# Shaping a minibinder for an Aerococcus DUF3284 protein

The starting design is a helical minibinder of 79 residues that lies against a DUF3284 domain-containing protein from Aerococcus.

Target sequence: MQVERIYHITAEAFFLELKKLAINDFEVNTGEIFPSDQSLKGLKYIKNFGKNNANQARVEITKFEPFKIYESLIKSNRGSQVITYSIEEKDSNSIGVTYNEKLEDIDFFTKINYKLLLPFMKKRLKKNIENRLDYIADRAIESEDKVMGDKNEFSR

Starting design: SSKLEKIIKEMEKYMNEKVKKKLKDSIDLMREFGMTDKELYQFLKIFFKVAKKAPNIAKFLEDNLDFLYDLLKRIKDFY

Co-folded model of the target and the binder:
Amino acid sequence: MQVERIYHITAEAFFLELKKLAINDFEVNTGEIFPSDQSLKGLKYIKNFGKNNANQARVEITKFEPFKIYESLIKSNRGSQVITYSIEEKDSNSIGVTYNEKLEDIDFFTKINYKLLLPFMKKRLKKNIENRLDYIADRAIESEDKVMGDKNEFSR
Amino acid sequence: SSKLEKIIKEMEKYMNEKVKKKLKDSIDLMREFGMTDKELYQFLKIFFKVAKKAPNIAKFLEDNLDFLYDLLKRIKDFY
């Protein structure tokens, strides 16, 4: 499933917010600190979720191309999910962000159930993804405003 | 709706209590995602039509409800 949104921010601002969210997820799930100046490519960790952390998934950052692509592989005993954020500069003041999600290594019946379910849920799932992208963009705007304000202060 | 209740009763004829609970929990999740009773009926109609083509309808429903429930939980847990 794929969703595209256009934002009036820089590719850098959006990507750095993705990086911040990924680092936070890593630190929350592992208790370890990740150096903010490092690439996340190849980072692997166990994510615990659900009631009483009863569910586990293995997360791997499979693509990390600054300001262009962020991709993660989420593997569980029920199959794999690949989530890709792609950033394209549209104009000097805008970006197109494409969210793509695909299920991989899923059994035949899960694939059939997904195909049957998707037409009924696509609008709701699309809205949830749009809200997630808007959240990231809103945080990126806040971070971009802070950096520009600090930069202008020091550049007097 | 009466259509939704009717098809649920027809499907339950092939289910033990564990499988009936899985169906109920799956329906509850689909409603949580905003599916209407009309949409639920249309989905279950197709789901059950596929199951009725299987050599063992009861086993097909049990196995496929496990996968349906797992898919719905994955969607909820990742969004």

The binder's second and third helices, with the loop between them, meet a helical patch formed by target Leu116, Leu117, Phe120, Met121 and Arg124. Its fourth helix runs from target Phe109, past Asn113 and Arg78, to the strands carrying Phe49, Ile74 and Gln81.

Every structure and outcome here comes from a computer prediction, with nothing measured in a laboratory. Each trial is compared with the parent sequence, meaning the best design up to that point.

## E39V

Binder Glu39, in the third helix, rests on target Phe120 and forms a salt bridge with Arg124. Can valine take its place?

Predicted affinity decreases, and the parent sequence stays. The variant cannot be placed reliably on the target, but losing the charge that pairs with Arg124 is a likely cause.

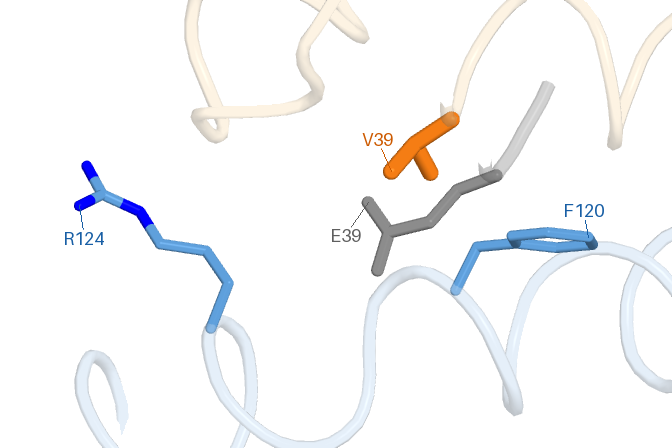
E39V is shown with the old side chain in gray, the new one in orange, and target Phe120 and Arg124 in blue. In every panel, a dashed line is a polar contact in that particular model; the text goes by what most predictions agree on, which may be fewer bonds.

## M30R/F43L/F67V

Binder Met30 touches target Leu117, binder Phe43 covers target Leu116, Leu117 and Phe120, and binder Phe67 meets target Asp107 and Phe109. What happens when they become arginine, leucine and valine?

The variant is expected to be a weaker binder and is set aside. Its placement is uncertain. Reduced hydrophobic coverage may be responsible, though no single substitution can be blamed.

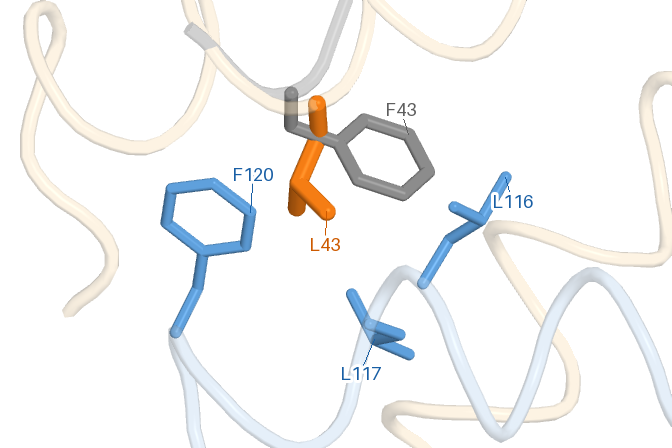
F43L appears beside target Leu116, Leu117 and Phe120, with the variant laid onto the earlier design's pose.

## M35F

Binder Met35 reaches from a loop to target Phe120 and Met121. Does an aromatic ring suit that spot?

The substitution is predicted to weaken binding and is dropped. There is no dependable model of the complex, but a rigid ring may fit less easily than flexible methionine.

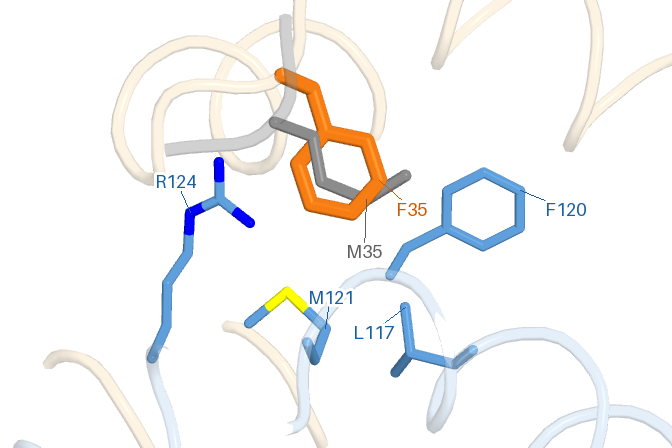
M35F is shown among target Leu117, Phe120, Met121 and Arg124.

## M35E

Target Arg124 lies near the same methionine's contacts with Phe120 and Met121. How does glutamate fare at binder position 35?

It is expected to reduce affinity, so methionine remains. The binding geometry is unresolved, but burying a charge among nonpolar side chains plausibly costs more than a nearby arginine repays.

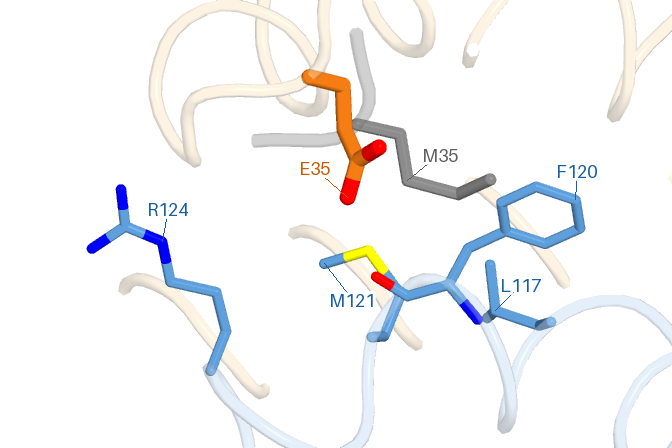
M35E is drawn with target Leu117, Phe120, Met121 and Arg124.

## E39D/F47M/L72G

Binder Glu39 meets target Phe120 and Arg124, binder Phe47 grazes target Asn113, and binder Leu72 touches target Leu117. What follows from installing aspartate, methionine and glycine?

Predicted affinity decreases, and none is kept. No clear arrangement emerges. Aspartate's shorter reach could strain the salt bridge and glycine could loosen its helix, but the effects cannot be separated.

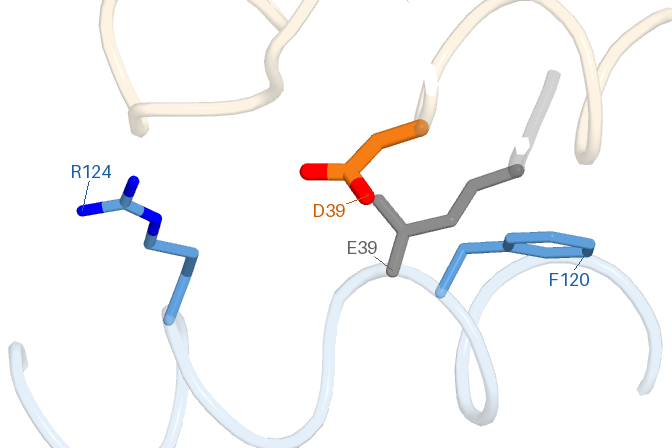
E39D is shown beside target Phe120 and Arg124.

## M35V/D70Q/L71E

Here binder Met35, against target Phe120 and Met121, becomes valine. Binder Asp70, paired with target Arg78, becomes glutamine, and binder Leu71, against target Asn113 and Tyr114, becomes glutamate. Which way does the prediction move?

The combination is predicted to weaken binding and is discarded. Its position on the target is unclear, and poorer packing, a missing salt bridge or a buried charge could each contribute.

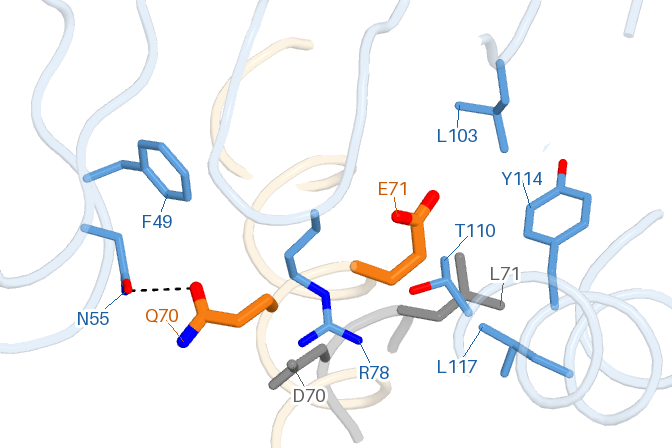
L71E and D70Q appear with target residues including Arg78, Tyr114 and Leu117.

## F67R

Binder Phe67, in the fourth helix, lies against target Asp107 and Phe109. What does arginine do here?

Predicted affinity increases, and this variant becomes the parent sequence. Arg67 keeps both contacts and adds a salt bridge to Asp107, probably suiting this partly polar site better than a ring does. Farther along, binder Phe78 gains contact with target Phe49.

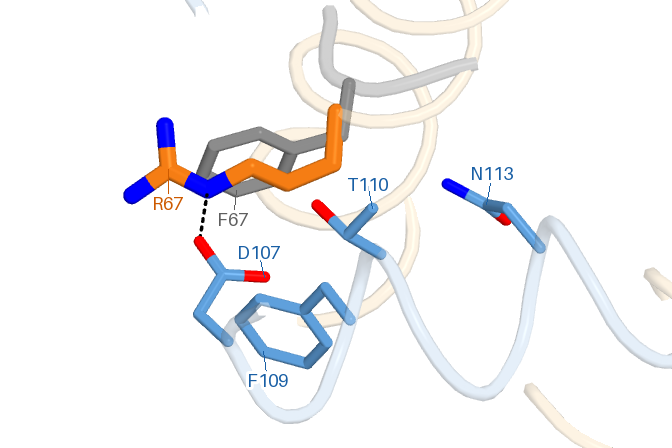
F67R is shown with target Asp107, Phe109, Thr110 and Asn113.

## R67S

Binder Arg67 now pairs with target Asp107 and leans on Phe109. What if it shrinks to serine?

The substitution is expected to enhance affinity and is carried forward. Ser67 touches target Arg78 and Phe109 and hydrogen-bonds to Asn113 and to both the backbone and side chain of Thr110. These close polar contacts seem to outweigh the lost salt bridge.

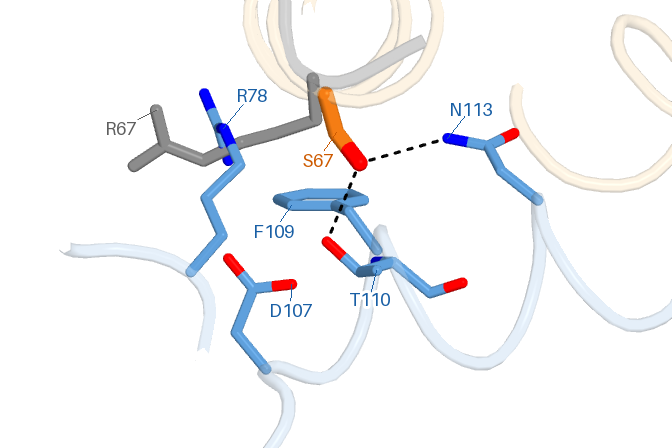
R67S appears among target Arg78, Asp107, Phe109, Thr110 and Asn113, with the old binder laid onto the new pose.

## D63Y

One helical turn earlier, binder Asp63 touches target Phe109. Does it matter if tyrosine faces that ring instead?

Predicted affinity is essentially unchanged, so the parent sequence stands. Tyr63 meets the same residue, which suggests that extra aromatic surface adds little here.

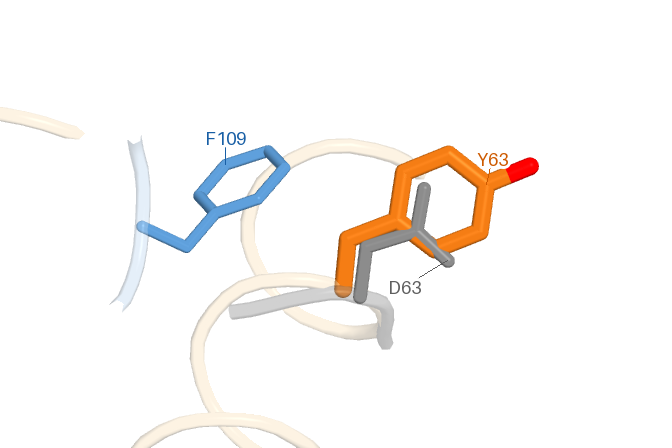
D63Y is drawn next to target Phe109.

## L71P

In the current parent sequence, binder Leu71 nestles against target Asn113, Tyr114 and Leu117. Can proline, also nonpolar, do this job?

The variant is expected to be a far weaker binder and is rejected. No trustworthy complex is modelled. Proline lacks both leucine's reach and a backbone amide hydrogen, so it probably removes packing while distorting the fourth helix.

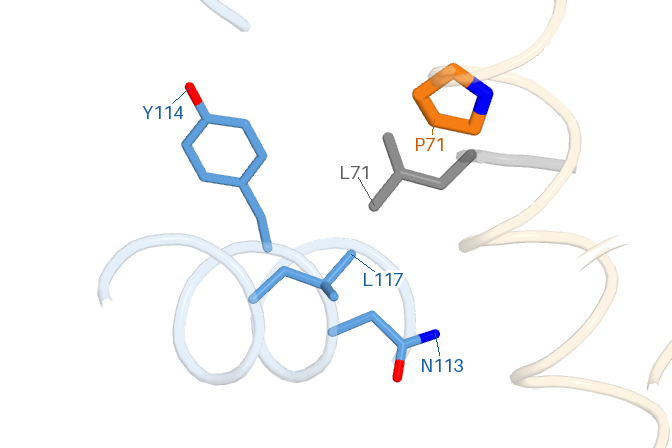
L71P is shown with target Asn113, Tyr114 and Leu117.

## K73E

Binder Lys73 touches Gly50 in a target loop. What comes of reversing its charge?

The reversal is predicted to strengthen binding and joins the parent sequence. Glu73 contacts target Phe49 and Gly50 and hydrogen-bonds to the backbone of Lys51. That bond, along with removing a positive charge near Lys51, may explain the gain, even though binder Asp70 loses its salt bridge to target Arg78.

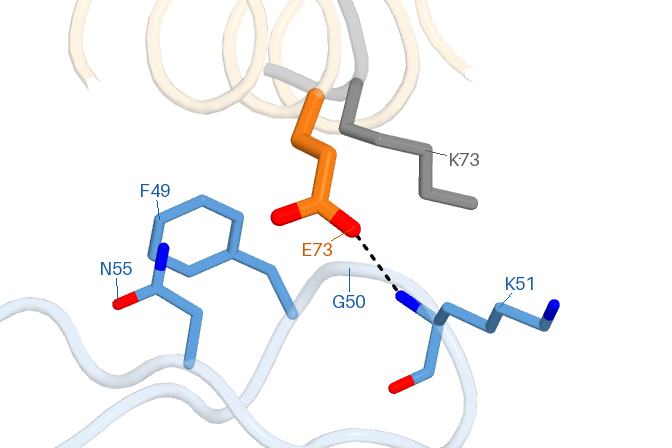
K73E appears beside target Phe49, Gly50, Lys51 and Asn55.

## L71K

Binder Leu71 still sits against target Asn113 and Tyr114. How does lysine, a long hydrocarbon chain with a charged tip, compare?

Predicted affinity decreases sharply, and leucine stays. Lys71 retains only the Tyr114 contact, while binder Tyr79 stops packing against target Glu101. This site appears to need nonpolar bulk and to tolerate charge poorly.

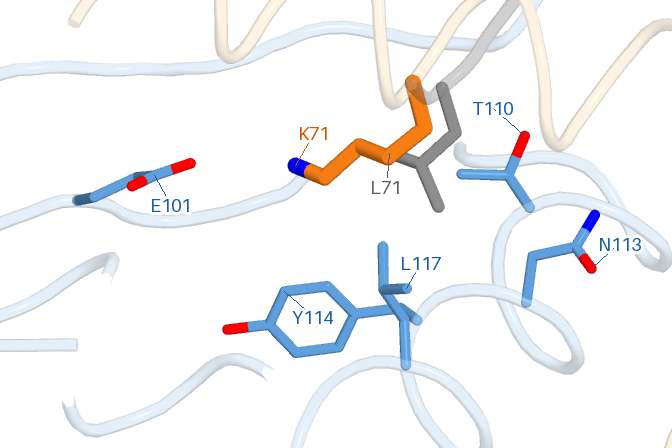
L71K is drawn with target Glu101, Thr110, Asn113, Tyr114 and Leu117.

## Y79N

The binder's terminal Tyr79 lies against target Glu101 and Leu125, hydrogen-bonding to the former. What changes with asparagine?

Predicted affinity holds about level, and tyrosine is retained. Asn79 still bonds to Glu101, and its backbone bonds to target Arg132, perhaps offsetting the lost ring contacts.

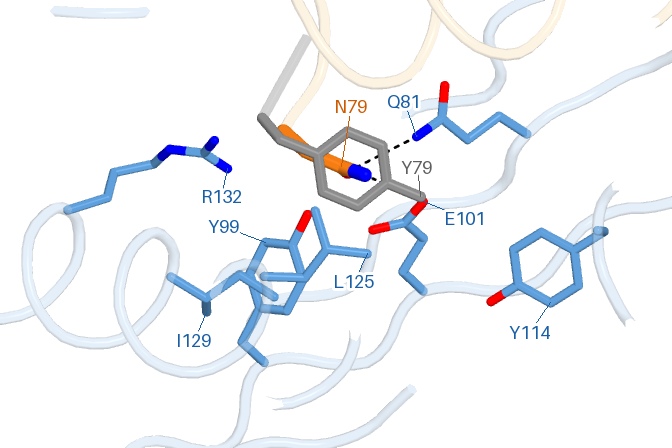
Y79N is shown with target residues including Glu101, Leu125 and Arg132.

## S67N

Binder Ser67 touches target Arg78 and Phe109 and hydrogen-bonds to Thr110 and Asn113. What does asparagine's larger polar group bring?

It is expected to reduce affinity and is not adopted. Asn67 keeps those partners and adds a bond to target Asp107, while binder Asp70 regains its salt bridge. However, binder Arg74 and Phe78 lose contact with target Phe49 and Ile74, respectively. The extra bulk may shift the helix, trading distant packing for local bonds.

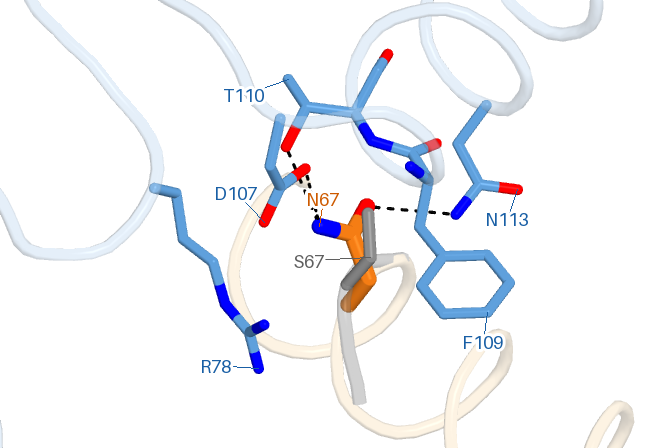
S67N appears among target Arg78, Asp107, Phe109, Thr110 and Asn113.

## L68Y

Binder Leu68 rests against target Asn113. How does that contact respond to tyrosine, with its ring and hydroxyl?

The substitution is predicted to weaken binding greatly and is dropped. Tyr68 hydrogen-bonds to Asn113 and reaches target Leu117. Despite some gains elsewhere, binder Phe60 and Asp63 leave target Phe109, and the backbone of binder Asn64 loses its bond to Asn113. The ring probably wedges this stretch of helix out of position.

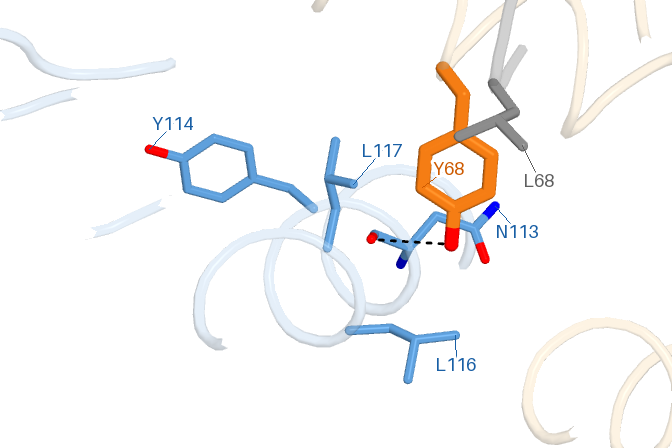
L68Y is shown with target Asn113, Tyr114, Leu116 and Leu117.

## F60R

Binder Phe60 meets target Phe109 early in the fourth helix. What is the effect of arginine there?

Predicted affinity decreases, leaving the parent sequence as it is. Arg60 still touches Phe109, but binder Asn64 loses a hydrogen bond to target Asn113, and binder Ser67 parts from target Arg78. An aromatic pairing may seat the helix better.

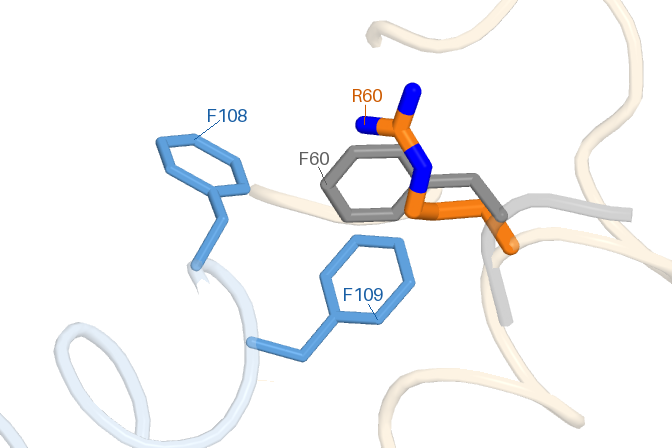
F60R is drawn beside target Phe108 and Phe109.

## F33M/D77E

Binder Phe33, in the second helix, touches target Met121 and bonds through its backbone to Arg124. Binder Asp77, in the fourth, touches target Phe49 and bonds to the backbone of Gly50. How do methionine and glutamate perform together?

This variant is expected to be a much stronger binder and becomes the parent sequence. Both packing contacts survive and both hydrogen bonds disappear, while Glu77 forms a salt bridge with target Lys47. Glutamate's longer reach is a plausible reason, although neither substitution is tested alone.

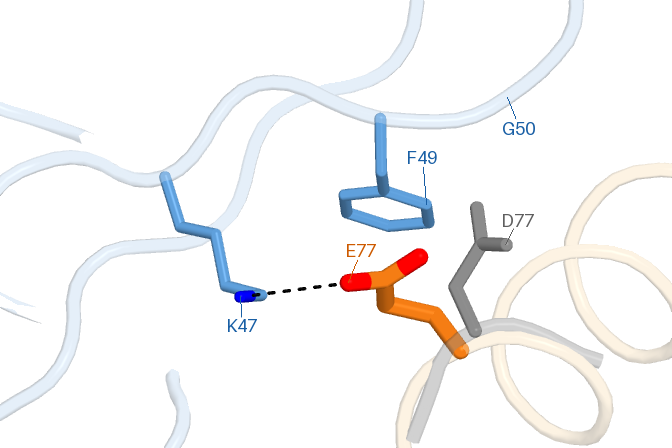
D77E appears with target Lys47, Phe49 and Gly50.

## M33L/D63P/R74W

Binder Met33 touches target Met121, binder Asp63 touches target Phe109, and binder Arg74 lies on target Phe49 while bonding to Ser76. Where do leucine, proline and tryptophan lead?

Together they are expected to enhance affinity, and all are carried forward. Leu33 and Pro63 keep the same partners. Trp74 spreads across target Phe49, Ala57, Ile74, Ser76 and Gln81, hydrogen-bonding to Gln81. Among other shifts, binder Met35 gains contact with target Leu117 as binder Leu72 loses it. The broad ring may fill the strand surface better, but its contribution is not isolated.

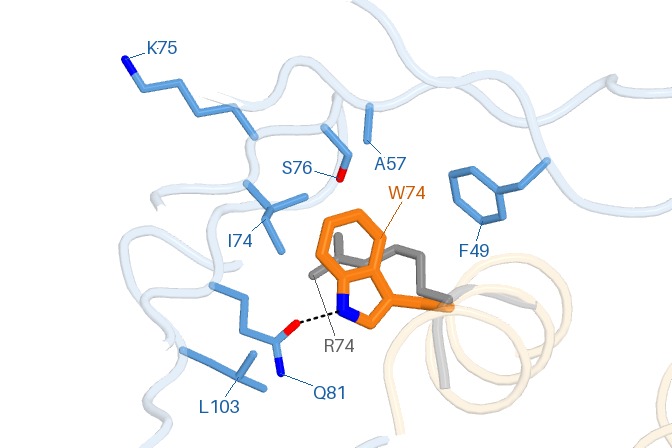
R74W is shown with target residues including Phe49, Ala57, Ile74, Ser76 and Gln81.

## S67E

Binder Ser67 touches target Phe109 and bonds to Thr110 and Asn113, with Arg78 and Asp107 nearby. How does glutamate fare between these opposite charges?

Predicted affinity decreases steeply, so serine remains. Glu67 forms a salt bridge with Arg78, but sits close to the negative Asp107 and loses the bonds to Asn113 and the Thr110 backbone. Repulsion and lost hydrogen bonds likely outweigh the new pairing.

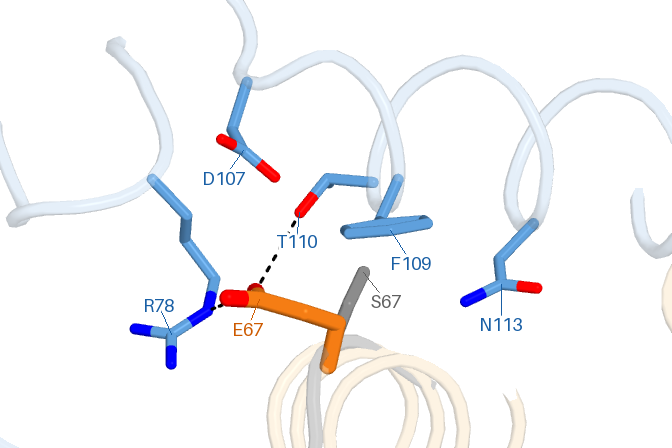
S67E is drawn among target Arg78, Asp107, Phe109, Thr110 and Asn113.

## What this target wants from a binder

The best design overall carries F33L/D63P/F67S/K73E/R74W/D77E. It is expected to be a far stronger binder than the start, and its interface is modelled with confidence.

Final design: SSKLEKIIKEMEKYMNEKVKKKLKDSIDLMRELGMTDKELYQFLKIFFKVAKKAPNIAKFLEPNLDSLYDLLEWIKEFY

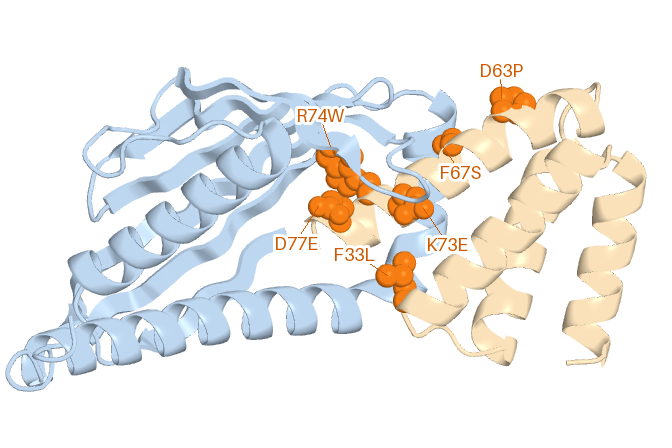
The whole final complex shows the target in pale blue, the binder in pale orange, and side chains that differ from the start as orange spheres.

Against the target's helical patch, the predictions favor flexible, nonpolar Met35 on the binder, accompanied by Phe43, with binder Glu39 reaching target Arg124. Along the binder's fourth helix, they favor aromatic Phe60 against target Phe109, leucines at 68 and 71, and small, polar Ser67 bonding to target Thr110 and Asn113.

Toward the target's strands, they favor binder Glu73 beside the backbone of target Lys51. Binder Trp74 over target Phe49 and Ile74, and binder Glu77 beside target Lys47, also belong to favored designs, though their support comes from combined substitutions. Binder positions 63 and 79 appear more tolerant.

The predictions disfavor phenylalanine or glutamate at binder position 35, loss of the acid at 39, a larger or acidic replacement for Ser67, tyrosine at 68, and proline or charge at 71. They also suggest judging each new hydrogen bond or salt bridge by what happens to the rest of the interface.